# Designing a minibinder for a bacterial GCN5 family acetyltransferase

Target, a bacterial GCN5 family acetyltransferase: MVSALTIRPATDHDGDAIGNLIKAVFSDYPGCVFDRHGEFPERDAIASSFAADHGHIWVVEDAQSRILGCLGVTYSPAIGKAELHKVYLDRATRGQGIAQRMLTTALNWLGQTHVDCTDIVLWTDIRFEAGHRFYEKCGFTRTGETRDLDDLSVSSEYRFAANPADIRARIRQS

Starting binder: SELEGLSEEELKKLLEEEFYKKIGKFGLPVVKAIRAGKITPETLKAIIEALKEVIKESGIEPDDDVNDLVKHLEDMLAAM

Predicted complex (target, then binder):
């Protein structure tokens, strides 16, 4: 179990550490390969990239300033929907409720920043079963849609969706 | 151009980054062809060896992500 974990906004300087986190998470899943150079070109501007999409990204930091988690959200004003991106947690953070704390942080931000948001969606690899269970526990449901990505991992993804207000109510924390 | 004002170290990093991107883009059609059953083990082995030779001839030290691509292809070969 890691020592005290802090959630903070990411900065553009966090990109390399976020990339290292993603690589570590992918190492737990056979057939997953993180194509950092092709799939993470925005790493040197990670926070600015999310801001450009009306969003924000947070990181989980331990007492030694190691980045052990991240979660980002974007928002489309044209359709009134938010989307989660880059939801990764190092396995050492398990059992501490950190995933729920990060989601709560993002939903509070979304409710304050984009008050007209009606939906929050995400796509997640069919292999990330712990993530599927977490999202369902929080009140996300599978839409039944799948997609195939043109990436080195030959990824297939499930789509999940929820009403942000219902998730906030279900989590019970603010 | 955007090369103006870069230190020698910054220019080297930029050129290495472009090399790494090209290596990743090389890997994608190979992975797709393996998944489609269009590559024999002998052909994949030759492709991996050719990729390793390109990396060696570049003089650029492979980073962890290039090494992971090579390992990914080797693991796929072993599963054939």
């Amino acid at each position: 179990m890691v020592s005290a974990l802090t959630i903070r906004p990411a900065t553009d300087h966090d990109g390399d550490a976020i990339g290292n986190l993603i690589k570590a998470v992918f190492s737990d899943y056979p057939g997953c390969v993180f194509d950092r150079h092709g799939e993470f070109p925005e790493r040197d501007a990670i926070a600015s990239s999310f801001a450009a999409d009306h969003g924000h990204i947070w990181v989980v930091e331990d007492a030694q300033s190691r980045i052990l988690g991240c979660l980002g959200v974007t928002y489309s004003p044209a359709i009134g929907k938010a989307e989660l991106h880059k939801v990764y947690l190092d396995r050492a953070t398990r059992g501490q409720g950190i995933a729920q704390r990060m989601l709560t942080t993002a939903l509070n931000w979304l409710g304050q920043t984009h008050v007209d948001c009606t939906d929050i969606v995400l796509w997640t690899d069919i292999r990330f079963e712990a993530g599927h269970r977490f999202y369902e526990k929080c009140g996300f449901t599978r839409t039944g849609e799948t997609r195939d990505l043109d990436d080195l991992s030959v990824s297939s993804e499930y789509r999940f969706a929820a009403n942000p207000a219902d998730i906030r109510a279900r989590i019970r924390q603010s | 151009s955007e090369l103006e004002g870069l230190s020698e170290e910054e220019l080297k990093k930029l050129l290495e980054e472009e090399f790494y991107k090209k290596i990743g883009k090389f890997g994608l059609p190979v992975v797709k062809a393996i998944r489609a059953g269009k590559i024999t083990p002998e052909t994949l082995k030759a492709i991996i060896e050719a990729l390793k030779e390109v990396i060696k001839e570049s003089g650029i030290e492979p980073d962890d992500d290039v090494n992971d691509l090579v390992k990914h292809l080797e693991d796929m070969l072993a599963a054939m």

All structures and effects on binding described here are computational predictions, not measurements.

## 1. D64W and D65Y

Each step modifies the template, the best design so far. The first replaces two aspartates in binder helix 3 with aromatics. The starting design has no reliable placement on the target, so their original contacts are unknown.

The predicted effect on binding is unfavorable, and the template stays. The variant cannot be placed reliably either, leaving no contacts to explain the result.

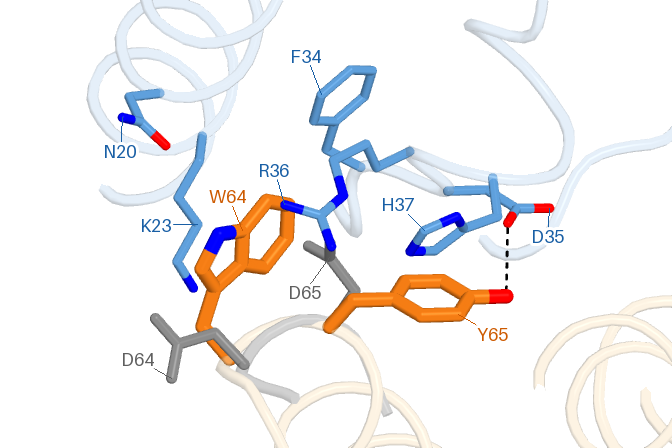
D64W and D65Y near target K23, D35, R36 and H37, with old side chains gray, new ones orange and target residues blue. In every panel, a dashed line is a polar contact in that particular model; only those that persist from model to model count as bonds in the text.

## 2. G27A and N67K

This step changes the starting binder's G27 in helix 1 and N67 in helix 3, neither of which has assignable contacts.

The mutant is predicted to be strongly affinity-enhancing and becomes the template. Binder A27 grazes target L152, while K67 makes no lasting contact. Alanine favors helices more than glycine does and may steady helix 1, but either substitution could be responsible.

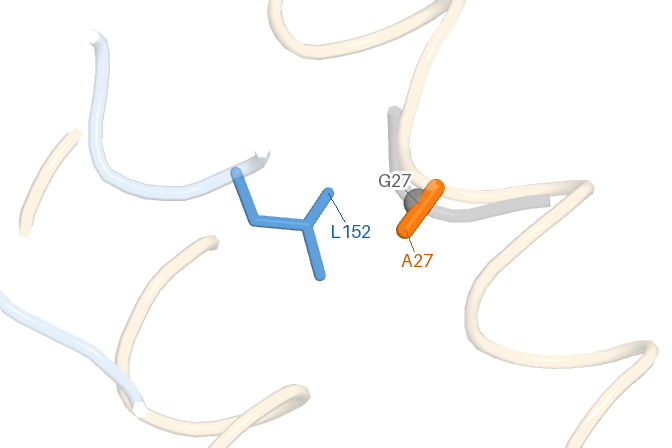
G27A beside target L152.

## 3. E2N and P29A

Binder E2 lies in a loop and P29 in helix 1. Neither touches the target consistently.

Placed in the template, the pair shifts predicted binding favorably, and both are kept. The new residues also stay off the target, but other contacts move. Binder D65 gains packing on target H37 and a hydrogen bond to the R36 backbone, while approaching the like-charged D35. Binder L28 leaves target D150, and binder D64 loses a backbone hydrogen bond to target K23. Removing a proline may relax helix 1, an indirect effect that this pair cannot isolate.

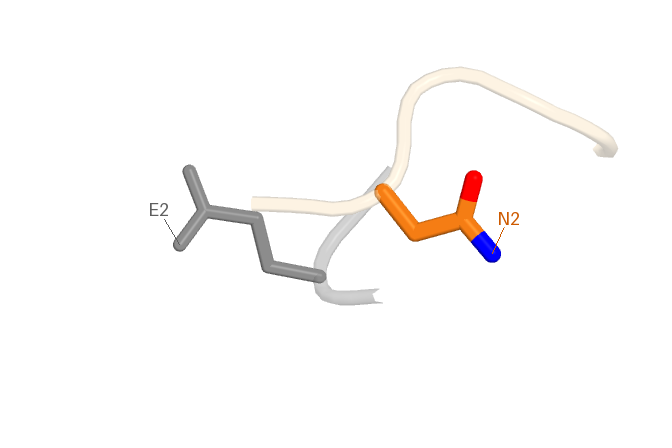
E2N, with no target residue near enough to draw.

## 4. Y20M, D63E and D65L

Binder Y20, in helix 1, packs against target H37, and loop residue D63 hydrogen-bonds to it. Binder D65 forms salt bridges with target K23 and R36.

The computed effect on binding is strongly unfavorable, so the template stands. The variant has no dependable binding position. Leucine cannot form salt bridges, and a longer glutamate may misplace the bond to target H37, but the three changes are confounded.

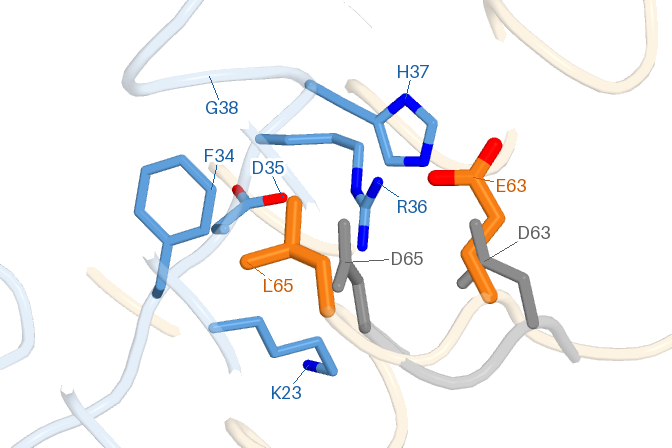
D65L and D63E near target K23, D35, R36 and H37, with the variant overlaid on the earlier design's pose.

## 5. Y20H and H72N

Binder Y20 rests on target H37. Binder H72, in helix 3, packs against target G31 and V33 and hydrogen-bonds to the L152 backbone.

This mutant is predicted to be strongly affinity-reducing and is dropped. It no longer docks convincingly. Asparagine can hydrogen-bond but may not match the histidine ring's reach and shape; Y20H could also contribute.

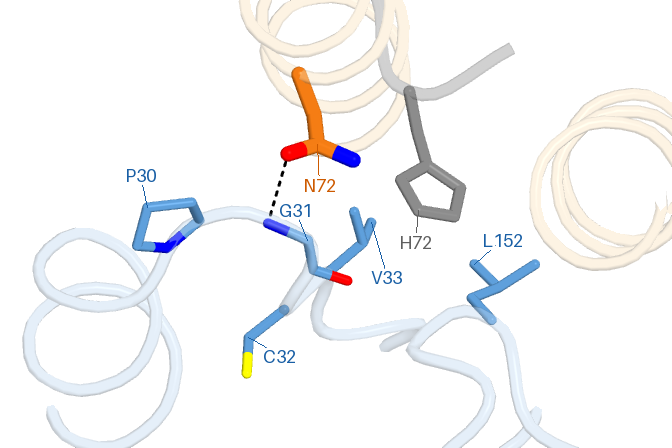
H72N near target G31, V33 and L152.

## 6. E17D and D65N

Binder E17, in helix 1, has no stable target contact at this stage. Binder D65 pairs with target K23 and R36 but sits near the acidic D35.

These substitutions leave predicted binding about where it was, and the template is unchanged. Binder D17 remains out of contact. Binder N65 gives up the salt bridges, hydrogen-bonds to and packs on target D35, and retains the contacts with H37 and the R36 backbone. Lost attraction and relieved repulsion plausibly cancel.

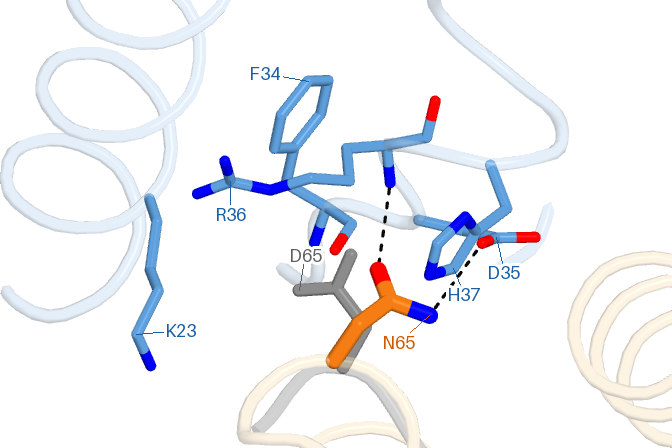
D65N among target K23, D35, R36 and H37.

## 7. E17S, D64F and D65S

In the template, binder E17 is free of steady contacts, D64 brushes target K23, and D65 bridges target K23 and R36.

The predicted effect on binding is unfavorable, and none is retained. Binder S17 stays uninvolved, F64 packs against target K23 and R36, and D63 gains a salt bridge to R36. Binder S65 keeps only the bond to the target R36 backbone. Removing two acids beside basic residues, without asparagine's compensating contacts, may cost more than these gains return.

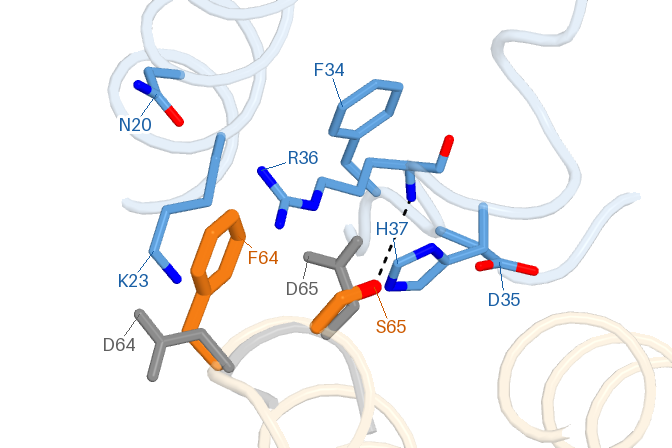
D65S and D64F near target K23, D35, R36 and H37.

## 8. Y20H and H72R

Binder Y20 again starts against target H37, and binder H72 against target G31, V33 and the L152 backbone.

Prediction classes this mutant as strongly affinity-reducing, and it is discarded. No trustworthy placement remains. Long, flexible arginine may fit poorly where the ring sat, but steps 5 and 8 share Y20H, which could account for both losses.

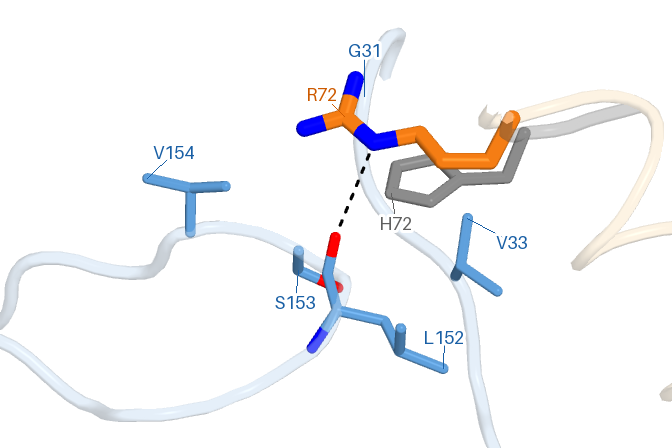
H72R near target G31, V33, L152 and V154.

## 9. G24N and D68Q

Binder G24, in helix 1, lightly touches target D35 and L152. Binder D68, in helix 3, forms a salt bridge with target K23.

Together the substitutions shift predicted binding sharply for the worse, so the template stays. The binding position becomes uncertain. Asparagine may crowd a close approach, and glutamine removes the charge facing target K23; either could explain the loss.

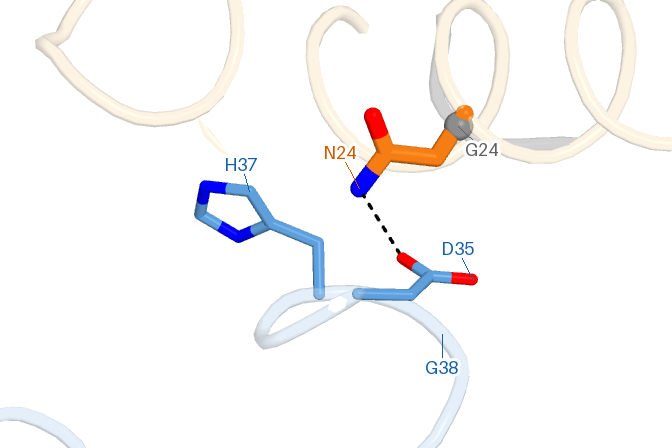
G24N near target D35, H37 and G38.

## 10. Y20A, V54A and L69I

Binder Y20 packs on target H37, V54 in helix 2 has no regular target contact, and L69 in helix 3 packs on target D35 and L152.

The computed effect on binding is favorable, and all three enter the template. Binder A20 and I69 keep their predecessors' partners, and A54 stays off the target. Binder H72 gains packing on target L152 as binder V31 loses it. Binder D65 moves away from target D35 and loses its bond to the R36 backbone.

The smaller residue at binder position 20 may allow better seating, although credit cannot be assigned. Tyrosine appears dispensable, so its loss alone is an unlikely explanation for steps 4, 5 and 8.

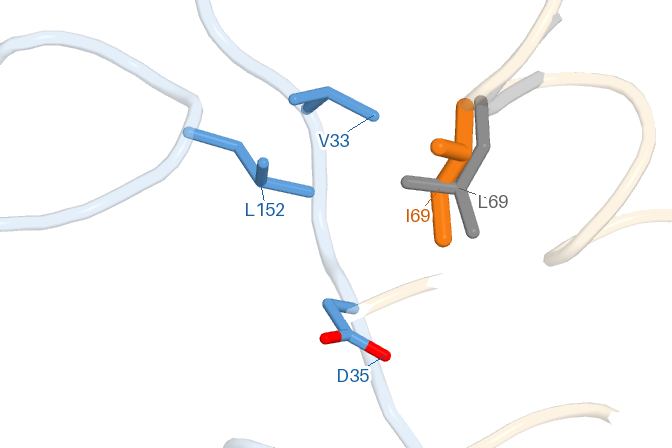
L69I near target V33, D35 and L152.

## 11. K21F and A27M

In binder helix 1, K21 packs against target H37 and A27 skims target L152.

The mutant is predicted to be strongly affinity-reducing and is set aside. Binder F21 packs on target H37 and G38, and M27 on target L152. However, binder E17 loses a hydrogen bond to target H37 that the current template has. The added bulk may displace helix 1, showing that extra packing need not mean a better fit.

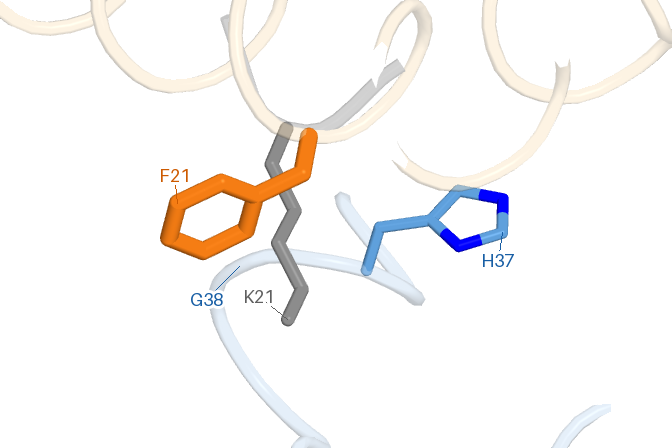
K21F beside target H37 and G38.

## 12. R35K and I69H

Binder R35, in helix 1, packs on target V154, while binder I69 contacts target D35 and L152.

In the template, this pair shifts predicted binding unfavorably and is not kept. Binder K35 still touches target V154 and adds a salt bridge to D150. Binder H69 retains target D35 but loses L152, and binder E17 loses its bond to target H37. Giving up hydrophobic contact may outweigh the new ion pair.

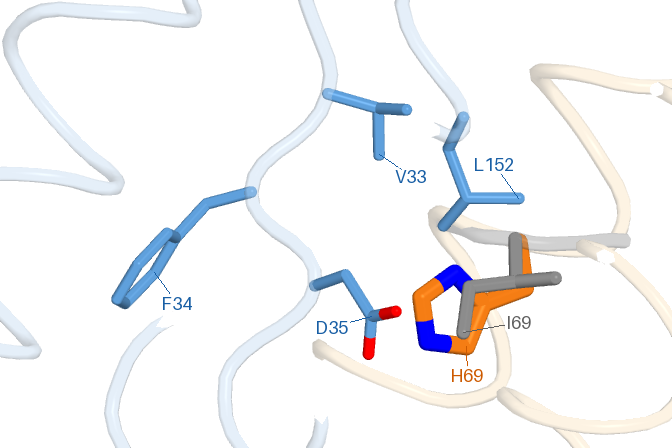
I69H near target V33, D35 and L152.

## 13. I69F and H72Y

Binder I69 sits against target D35 and L152. One turn along, binder H72 contacts target G31, V33 and L152.

The predicted effect on binding is strongly unfavorable, and the template holds. Binder F69 adds target V33 to its partners, and Y72 reproduces the histidine's contacts. Yet binder A20 and D63 lose their contacts with target H37, and binder D65 stops packing on target R36. The larger rings may lever the binder away from that patch.

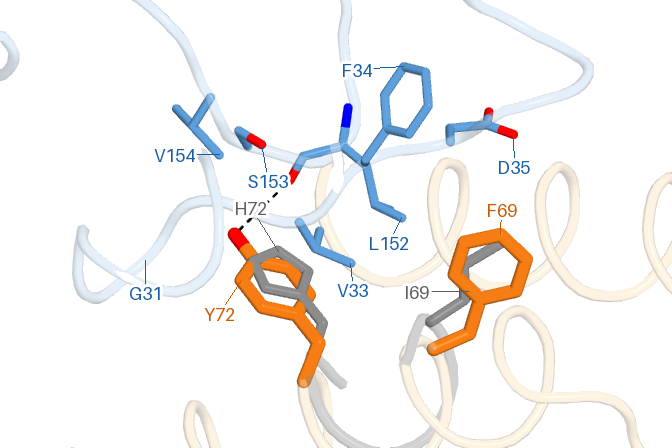
H72Y and I69F near target G31, V33, D35 and L152.

## 14. D68P and I69Y

Binder D68 supplies a salt bridge to target K23, next to binder I69 and its packing on target D35 and L152.

This mutant is computed to be strongly affinity-reducing and is rejected. Binder P68 merely grazes target V33. Binder Y69 adds packing on V33 and a hydrogen bond to target D35, but binder E17, A20 and D63 lose contacts with target H37. Proline removes the salt bridge and may distort helix 3, while tyrosine's bulk may shift the binder.

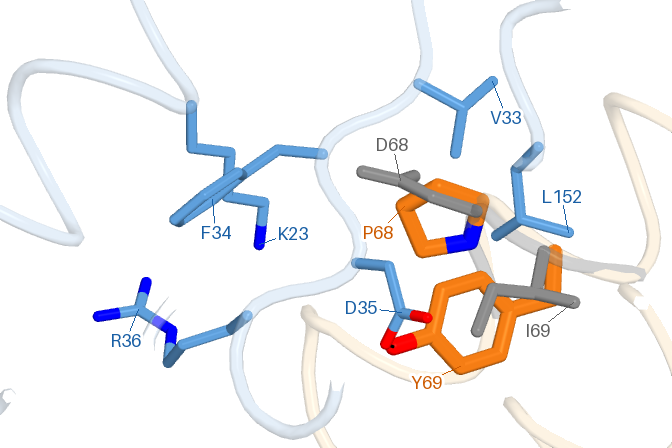
I69Y and D68P near target K23, V33, D35 and L152.

## 15. E17D and I69V

Binder E17 now hydrogen-bonds to and packs on target H37, and forms a salt bridge with target R43. Binder I69 packs on target D35 and L152.

The substitutions leave predicted binding essentially unchanged, so the template is retained. Binder D17 keeps both polar interactions but not the packing, and V69 keeps both partners. Binder L28 gains packing on target D150, and binder D63 on target H37. Preserving the acid and the aliphatic side chain probably makes the shortening tolerable.

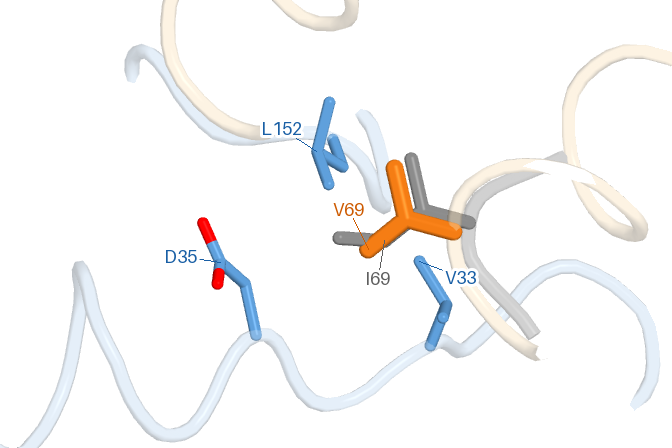
I69V near target V33, D35 and L152.

## What the predictions favor

The best design comes from step 10 and carries E2N, Y20A, G27A, P29A, V54A, N67K and L69I. Its interface is confidently modelled, and its predicted binding is far better than the start's.

Final binder: SNLEGLSEEELKKLLEEEFAKKIGKFALAVVKAIRAGKITPETLKAIIEALKEAIKESGIEPDDDVKDIVKHLEDMLAAM

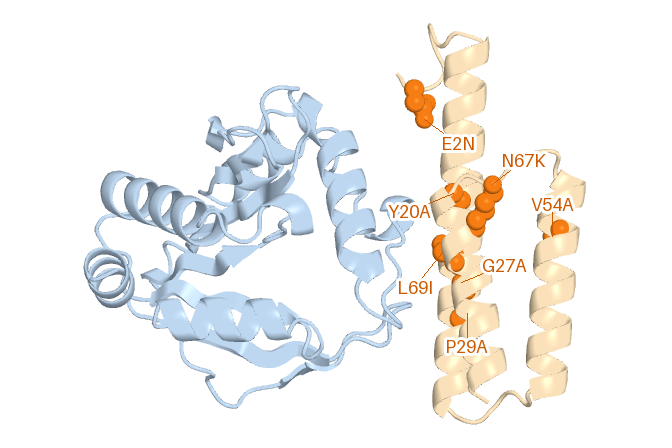
The final complex, with the target pale blue, the binder pale orange and side chains that differ from the start as orange spheres.

Because substitutions come in groups, preferences at single positions are inferences. Around target H37, the predictions favor an acid at binder position 17 that also reaches target R43, packing from binder A20 and K21, and a hydrogen bond from binder D63. The basic target residues K23 and R36 suit binder D65, with binder D68 also pairing with K23. Asparagine is tolerated at position 65.

Target L152 anchors the other patch. It suits an aliphatic residue at binder position 69 (isoleucine, leucine or valine) and histidine at 72, which also contacts target G31 and V33. Binder L28 packs on target D151 and L152, binder K32 pairs with target D150, and binder R35 rests on target V154.

The predictions argue against rings at binder position 69, added bulk at 21, 24 or 27, hydrophobic replacements for the helix 3 acids, and proline at 68. Above all, they disfavor gaining local packing at the expense of the contacts around target H37.